# Fitting a helical minibinder to a DsbD N-terminal domain

How does a small protein grip a surface that mixes acidic side chains, greasy patches and glycine-containing loops? Hydrophobic groups need cover from water, while polar groups need partners to replace the water they give up.

That is the problem posed by our target, a thiol:disulfide interchange protein DsbD N-terminal domain-containing protein from Sphingobacteriales, whose sequence here may represent just one domain. Every structure and binding outcome below is computed rather than measured.

Target sequence: MSDVVIWGFSTNKIGDKTYEVHFTPVVQSPWHIYSQTSPEGGALPTSISFNKNPLAVIDGNPKEVGKIVSKYEDVFGVTVKYFDGKADFVQTVKVRSNVKTNISGSIEFMICNDEECLPPQTVSFNIPLQ

Starting binder, 81 residues: GKRRYKRFFRAFKRFVDRLEEEGIEDPEEIRRLVEEFLREFRRRNPDQSEVVDEFKRLIEESEFTIRNLNADLFIFYKALQ

Predicted complex (target, then binder):
Amino acid sequence: MSDVVIWGFSTNKIGDKTYEVHFTPVVQSPWHIYSQTSPEGGALPTSISFNKNPLAVIDGNPKEVGKIVSKYEDVFGVTVKYFDGKADFVQTVKVRSNVKTNISGSIEFMICNDEECLPPQTVSFNIPLQ
Amino acid sequence: GKRRYKRFFRAFKRFVDRLEEEGIEDPEEIRRLVEEFLREFRRRNPDQSEVVDEFKRLIEESEFTIRNLNADLFIFYKALQ
Repeated sequence: MSDVVIWGFSTNKIGDKTYEVHFTPVVQSPWHIYSQTSPEGGALPTSISFNKNPLAVIDGNPKEVGKIVSKYEDVFGVTVKYFDGKADFVQTVKVRSNVKTNISGSIEFMICNDEECLPPQTVSFNIPLQ
Repeated sequence: GKRRYKRFFRAFKRFVDRLEEEGIEDPEEIRRLVEEFLREFRRRNPDQSEVVDEFKRLIEESEFTIRNLNADLFIFYKALQ
């Protein structure tokens, strides 16, 4: 029972009351995970959702770091986008005060290789901002 | 394999795209429309009844949303030999 993907979570403070939160999927070769910008209608794009926290503001959408491969899926009429190798999803978060707090939520994603896909998966996170 | 059933996959994808374009989001309404589509497609394409029946099994436990239908169709296509 090996996991094809293992998510890593880390934070770093980049300014006053401002953090970067890293969501880092470690995906076994030859599997790949899809960009947040991959169109609906093919494989499921990665989606990161945050639970409400009145002490924290989710500033914009997560940025993507990694090499994107585009592949046209003619049967589906869409061009899917997935990462070749390492990927990182980076969310800027601003806190309203110096009181220590966490961010929590879930990531929904899908992983495929050239021959098969696993069903969509969801992982939960609860990450301290420190 | 996959080649024989491309007509089904293209037809179902277009059907789902139409649901999205028409703004149909109620899972119960989507379920009814999907069942009607699959029944009619099967009737008109008896040589593809196997792929229709297997897809019906795949989606039986899913919530009927545009998002889930797209994902299930993609998973199913990749799984065919």

The binder meets the target through helices 1 and 4. Each design mutates the reference, meaning the best binder so far, and is compared with it.

## 1. p.Leu73Ala

The binder's Leu73, in helix 4, rests against target Phe76. Once p.Leu73Ala is introduced, the predicted interaction persists essentially unaltered. Alanine only grazes Phe76, which suggests that leucine's extra carbons contribute little. The starting binder remains the reference.

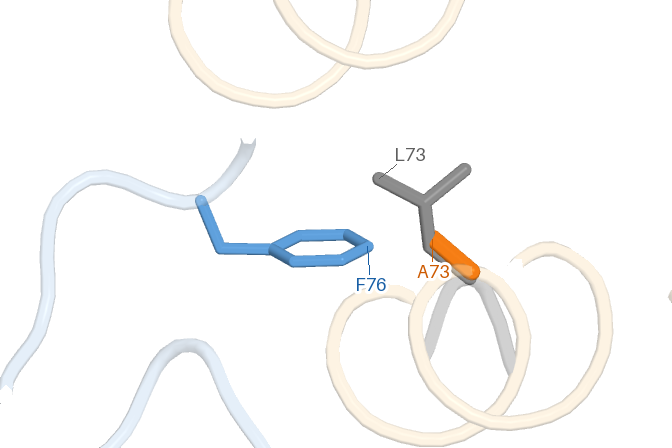
p.Leu73Ala beside target Phe76, with the old side chain gray, the new one orange and target residues blue. Each close-up shows one of several predicted models, with close polar atoms joined by dashes; the text goes by what most predictions agree on, which may be fewer bonds.

## 2. p.Leu73Phe

The same leucine, next to target Phe76, becomes aromatic. When it comes to p.Leu73Phe, predicted binding gets worse, and no reliable bound arrangement emerges. Given that alanine is tolerated, the larger ring may simply lack room. We keep leucine.

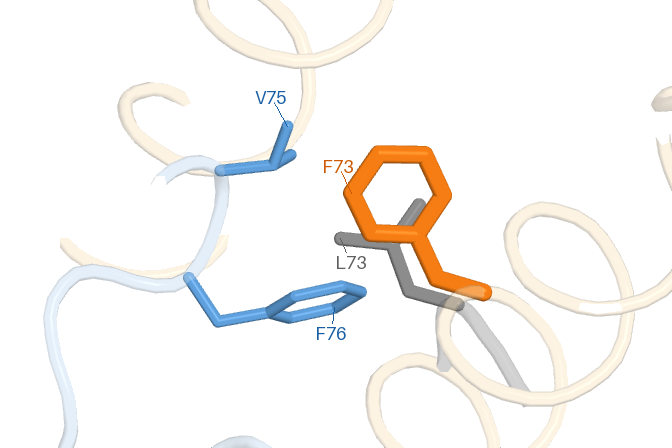
p.Leu73Phe with target Val75 and Phe76.

## 3. p.Tyr77Gln

One turn along helix 4, Tyr77 lies against Val75 and Phe76 in a short target helix. Carrying p.Tyr77Gln, the binder is expected to attach about as firmly as before.

Glutamine keeps only the Phe76 contact. Binder Lys6 also leaves target Val75, while Lys13 trades packing against target Gly41 for a hydrogen bond to its backbone. These shifts may offset each other, and the reference stands.

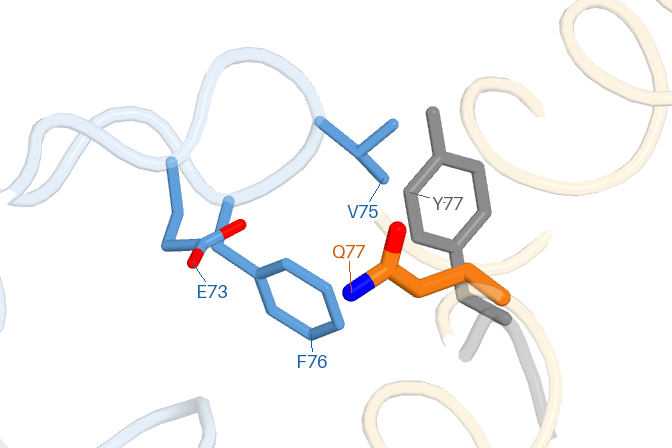
p.Tyr77Gln with target Glu73, Val75 and Phe76.

## 4. p.Asn70Tyr

Asn70, in helix 4, touches Gly41 in a target loop. Once p.Asn70Tyr is introduced, the modelled interaction strengthens.

Tyrosine covers both Glu40 and Gly41, and binder Ile75 gains contact with target Cys117. Glycine leaves its backbone accessible, so a flat ring probably makes a good lid for this loop. This design becomes the reference.

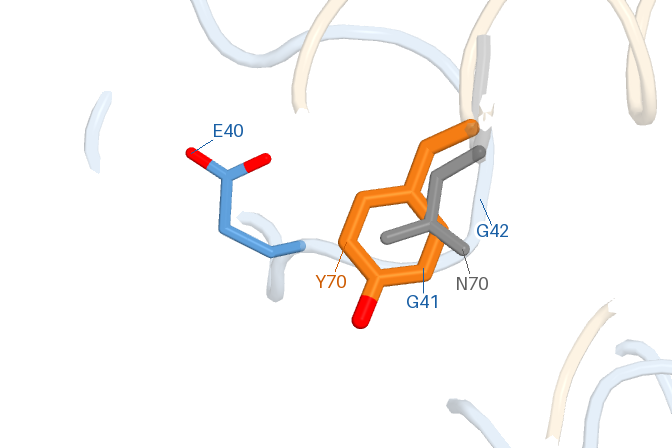
p.Asn70Tyr at target Glu40, Gly41 and Gly42.

## 5. p.Lys13Glu, p.Phe74Val and p.Gln81Asp

Lys13, in helix 1, touches target Gly41 and Phe76 and hydrogen-bonds to the latter's backbone. Phe74, in helix 4, nestles among target Gly42, Ala43, Glu73, Phe76, Cys112 and Cys117. The terminal Gln81 brushes target Glu115.

With p.Lys13Glu, p.Phe74Val and p.Gln81Asp together, predicted binding gets far worse, and the complex cannot be modelled with confidence. Shrinking a well-surrounded ring and adding acids near an acidic surface could both hurt, but this design cannot separate them. All are discarded.

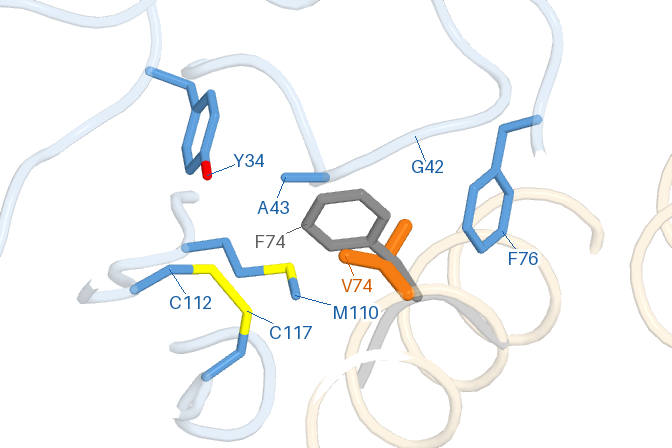
p.Phe74Val, laid onto the earlier design's pose, among target Tyr34, Gly42, Ala43, Phe76, Met110, Cys112 and Cys117.

## 6. p.Lys6Ile, p.Tyr70Ala and p.Ala71Met

Lys6, in helix 1, touches target Val75. In helix 4, Tyr70 covers target Glu40 and Gly41, and Ala71 meets target Met110 and Pro120. Carrying p.Lys6Ile, p.Tyr70Ala and p.Ala71Met, the binder is predicted to attach less firmly.

Ile6 keeps Val75 and Met71 adds target Leu44, but Ala70 loses Glu40. Binder Phe74 and Ile75 also lose target Cys112 and Cys117, respectively. Removing the tyrosine is a plausible cause, though not isolated here. The reference is unchanged.

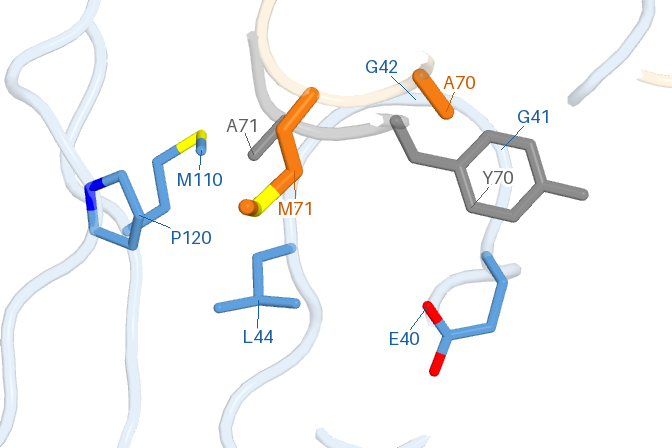
p.Ala71Met and p.Tyr70Ala with target Glu40, Gly41, Gly42, Leu44, Met110 and Pro120.

## 7. p.Ala79Asn

Ala79, near the end of helix 4, only just reaches Glu115 in a target loop. Once p.Ala79Asn is introduced, the predicted interaction strengthens greatly.

Asparagine sits against target Glu116 and hydrogen-bonds to the backbone of Cys117. Binder Ile75 gains target Pro120, and Lys78 forms a salt bridge with target Glu73, although Lys78 loses its bond to target Asn113 and Phe74 loses target Cys112. The amide probably fastens this end of the helix to the loop. This is the new reference.

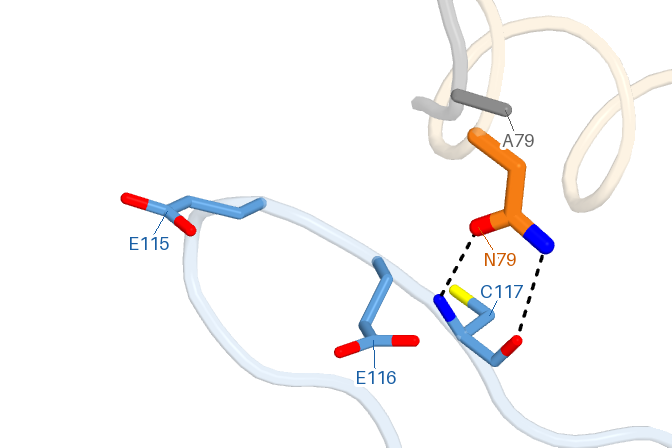
p.Ala79Asn beside target Glu115, Glu116 and Cys117.

## 8. p.Phe9Val, p.Glu20Lys and p.Arg67Lys

In helix 1, Phe9 touches target Val75, and Glu20 sits near the like charge of target Glu40. In helix 4, Arg67 touches target Leu44 and pairs with Glu108. When it comes to p.Phe9Val, p.Glu20Lys and p.Arg67Lys, predicted binding gets better.

Val9 reaches both Val75 and Phe76 of the target, Lys20 forms a salt bridge with Glu40, and Lys67 preserves the Leu44 and Glu108 contacts. Turning repulsion into attraction is an appealing explanation, but no mutation can claim the gain alone. All three enter the reference.

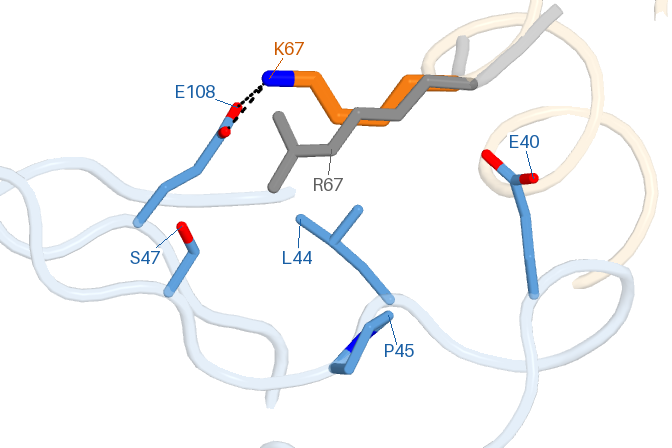
p.Arg67Lys with target Glu40, Leu44, Pro45, Ser47 and Glu108.

## 9. p.Lys13Glu

Lys13 now touches target Gly41 and hydrogen-bonds to the Phe76 backbone. Carrying p.Lys13Glu alone, the binder is expected to attach far less firmly.

Glutamate touches Phe76 but loses both Gly41 and the hydrogen bond. A carboxylate cannot donate to a backbone carbonyl, and the target's nearby acids probably repel it. Lysine stays.

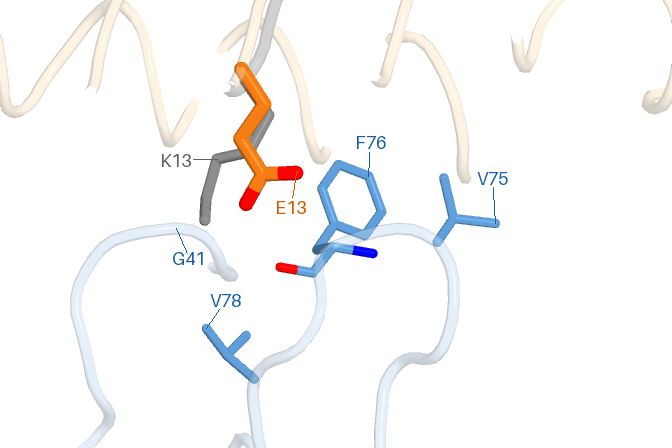
p.Lys13Glu with target Gly41, Val75, Phe76 and Val78.

## 10. p.Ile66Pro

Ile66, early in helix 4, makes glancing contact with target Glu40. Once p.Ile66Pro is introduced, the computed interaction is about the same.

Proline has no lasting target contact. The position seems peripheral, and helices often tolerate proline near their start. The reference keeps isoleucine.

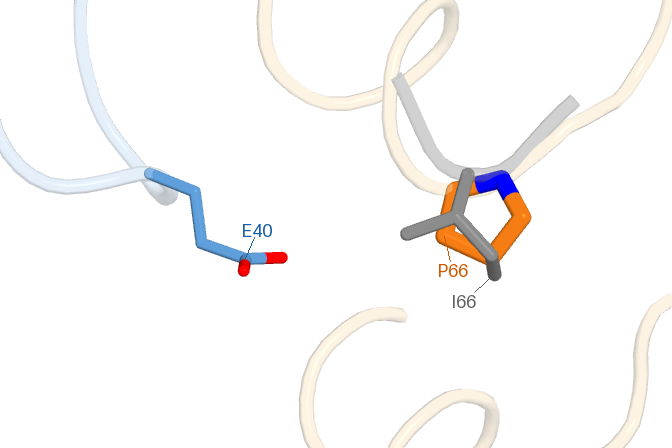
p.Ile66Pro near target Glu40.

## 11. p.Lys78Phe

Lys78, in helix 4, pairs with target Glu73 and touches Cys117, but also lies near the positive target Lys71. With p.Lys78Phe, predicted binding gets worse.

The ring contacts target Glu73, Phe76 and Cys117. Apparently, this packing and relief from Lys71 do not repay the lost salt bridge. The mutation is dropped.

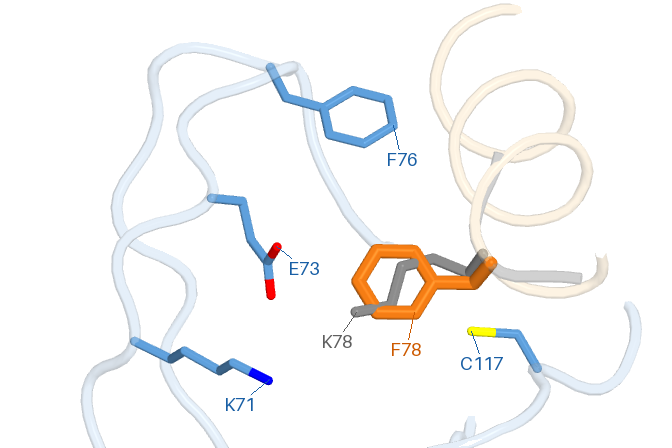
p.Lys78Phe among target Lys71, Glu73, Phe76 and Cys117.

## 12. p.Lys67Pro, p.Tyr70Ile and p.Leu73Val

Along helix 4, Lys67 touches target Leu44 and pairs with Glu108, Tyr70 covers target Glu40 and Gly41, and Leu73 meets target Phe76. Carrying p.Lys67Pro, p.Tyr70Ile and p.Leu73Val, the binder is predicted to attach far less firmly.

Pro67 loses the salt bridge and scarcely reaches Leu44. Ile70 exchanges Glu40 for Gly42, while Val73 keeps Phe76. Binder Arg10 also loses its salt bridge to target Asp74. Lost charge pairs and a strained helix may both contribute. The reference stands.

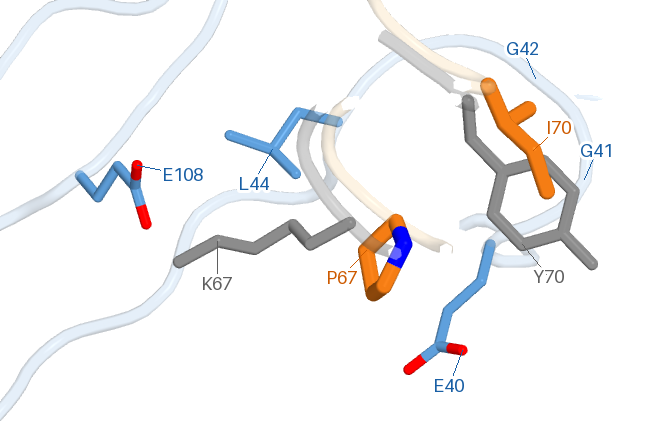
p.Tyr70Ile and p.Lys67Pro with target Glu40, Gly41, Gly42, Leu44 and Glu108.

## 13. p.Ile66Asn, p.Tyr70Ala and p.Phe74Glu

Ile66 skims target Glu40, Tyr70 covers the same loop, and Phe74 sits among target Gly42, Ala43, Glu73, Phe76 and Cys117. Once p.Ile66Asn, p.Tyr70Ala and p.Phe74Glu are introduced, the predicted interaction weakens sharply, with no dependable placement of the binder.

Putting a charge in a largely nonpolar pocket is likely costly, although the tyrosine ring disappears at the same time. None is kept.

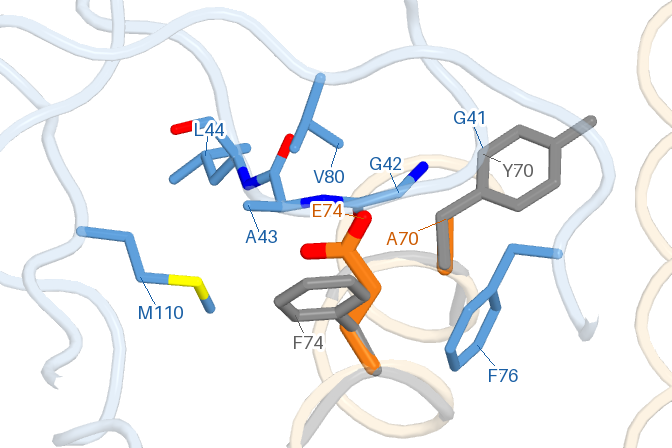
p.Phe74Glu and p.Tyr70Ala, laid onto the earlier design's pose, with target Gly41, Gly42, Ala43, Leu44, Phe76, Val80 and Met110.

## 14. p.Asn79Ser

Asn79 touches target Glu116 and bonds to the Cys117 backbone. When it comes to p.Asn79Ser, modelled binding gets worse.

Serine retains Glu116 but loses the hydrogen bond. Like alanine, it is probably too short to supply that link, so polarity alone seems insufficient. Asparagine stays.

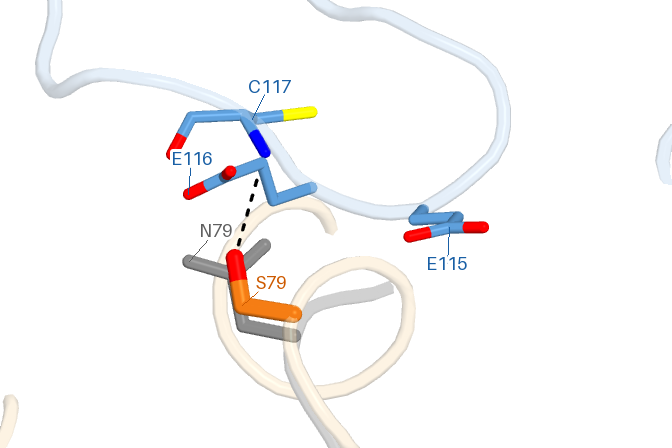
p.Asn79Ser beside target Glu115, Glu116 and Cys117.

## 15. p.Lys13Arg

Lys13 spans target Gly41 and the Phe76 backbone. Carrying p.Lys13Arg, the binder is expected to attach less firmly.

Arginine keeps the positive charge, touches Gly41 and hydrogen-bonds to the backbones of both residues. These contacts do not explain the decline. The reference retains lysine.

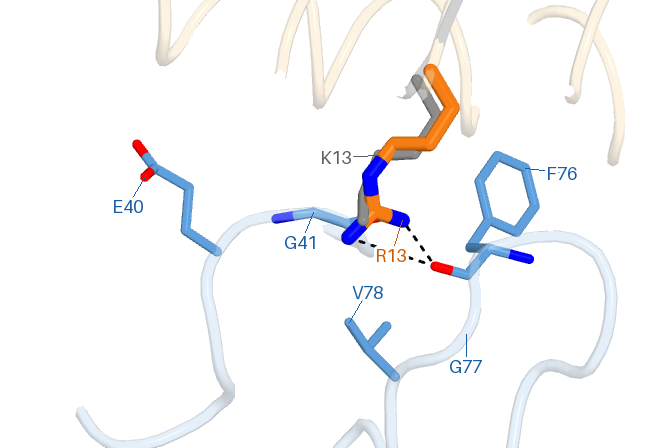
p.Lys13Arg with target Glu40, Gly41, Phe76, Gly77 and Val78.

## 16. p.Phe74Met

Phe74 occupies the pocket lined by target Gly42, Ala43, Glu73, Phe76 and Cys117. Once p.Phe74Met is introduced, the predicted interaction weakens.

Methionine keeps Gly42, Ala43 and Phe76 but misses Glu73 and Cys117. A flexible hydrophobic chain seems to fill this space less well than a broad ring. Phenylalanine stays.

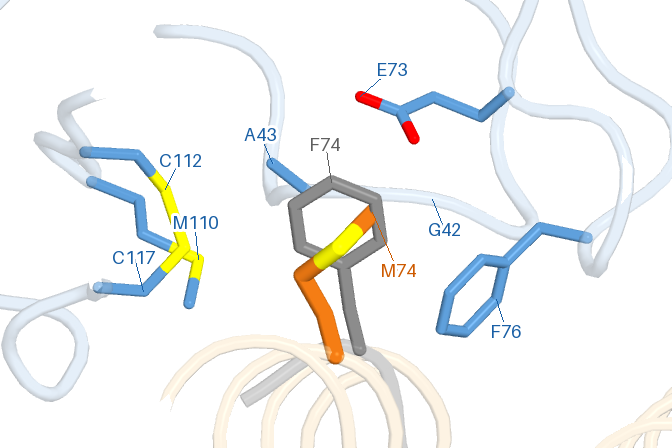
p.Phe74Met among target Gly42, Ala43, Glu73, Phe76, Met110, Cys112 and Cys117.

## 17. p.Lys13Tyr, p.Ile66Arg and p.Lys78Phe

Lys13 links target Gly41 and Phe76, Ile66 brushes target Glu40, and Lys78 pairs with target Glu73 while touching Cys117. With p.Lys13Tyr, p.Ile66Arg and p.Lys78Phe, predicted binding gets far worse.

Tyr13 bonds to the Gly41 and Phe76 backbones, Arg66 pairs with Glu40, and Phe78 lies along the target loop from Asn113 to Cys117. However, the Glu73 salt bridge is gone, binder Lys6 and Arg10 leave target Val75, and Arg10 loses target Asp74. The new contacts may come at the expense of helix 1's seating. The reference is unchanged.

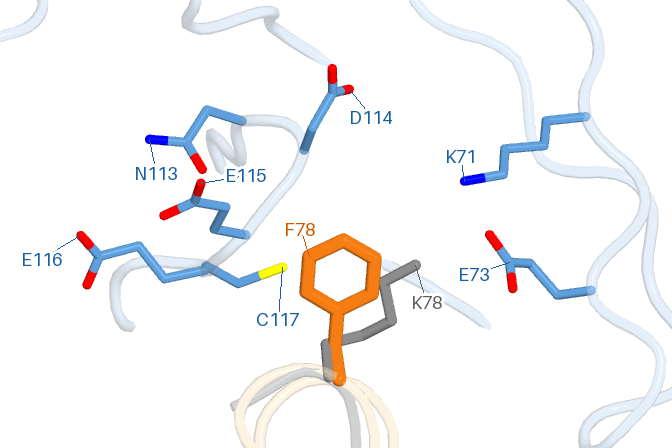
p.Lys78Phe with target Lys71, Glu73 and the loop from Asn113 to Cys117.

## 18. p.Arg10Gly, p.Leu73Ser and p.Asn79Asp

Arg10, in helix 1, pairs with target Asp74 and touches Val75. Leu73 meets target Phe76, and Asn79 holds target Glu116 and the Cys117 backbone. Carrying p.Arg10Gly, p.Leu73Ser and p.Asn79Asp, the binder is predicted to attach far less firmly, and its position becomes uncertain.

Glycine cannot form the salt bridge, and aspartate would bring negative charge beside target Glu115 and Glu116. Either could matter, as could the serine. All are set aside.

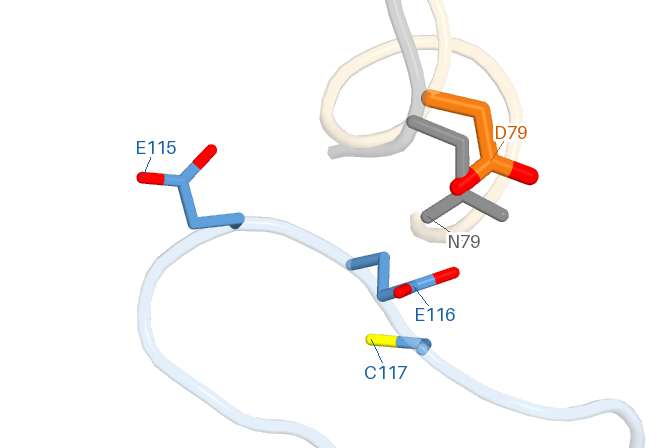
p.Asn79Asp, laid onto the earlier design's pose, beside target Glu115, Glu116 and Cys117.

## 19. p.Lys13Trp

Lys13 rests against target Gly41 and bonds to the Phe76 backbone. Once p.Lys13Trp is introduced, the computed interaction weakens.

Tryptophan touches both residues, but its hydrogen bond goes to Gly41 instead. Taken with glutamate and arginine, this suggests that the site favors lysine's particular combination of slim shape and positive charge. The reference stands.

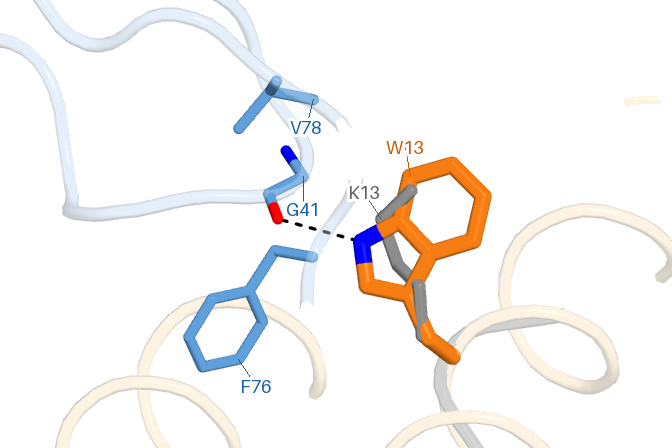
p.Lys13Trp with target Gly41, Phe76 and Val78.

## What this target wants

The best binder is design 8, carrying p.Phe9Val, p.Glu20Lys, p.Arg67Lys, p.Asn70Tyr and p.Ala79Asn. Its interface is modelled with confidence, and its predicted binding is far better than the starting binder's.

Final sequence: GKRRYKRFVRAFKRFVDRLKEEGIEDPEEIRRLVEEFLREFRRRNPDQSEVVDEFKRLIEESEFTIKNLYADLFIFYKNLQ

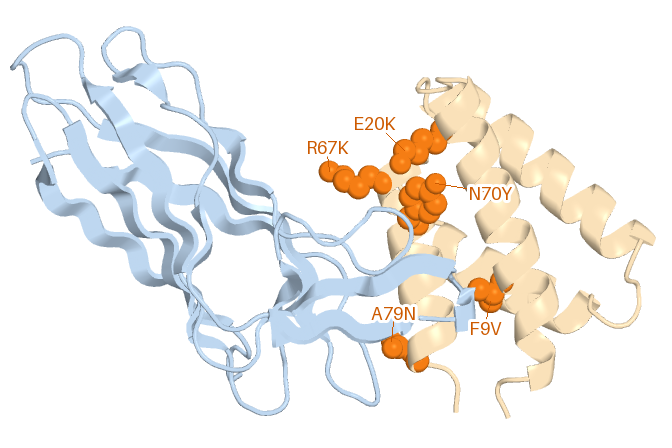
The final complex, with the target pale blue, the binder pale orange and side chains that differ from the start as orange spheres.

Along helix 4, the predictions favor Tyr70 over the target's Glu40–Gly41 loop, the Phe74 ring in the pocket beside target Phe76, and the Asn79 amide reaching the target's Cys117 backbone. Binder Val9, Ile75 and Tyr77 add nonpolar contacts around target Val75, Phe76, Met110 and Pro120.

Around these, the predictions favor positive side chains: Lys13 by target Gly41 and Phe76, and Lys78 opposite target Glu73. Arg10, Lys20 and Lys67 pair with target Asp74, Glu40 and Glu108, respectively, although their contributions are never isolated.

There is some latitude, with alanine tolerated at binder position 73, glutamine at 77 and proline at 66. The predictions argue against acid or extra bulk at 13, phenylalanine at 73 or 78, giving up the ring at 74, and shortening the side chain at 79.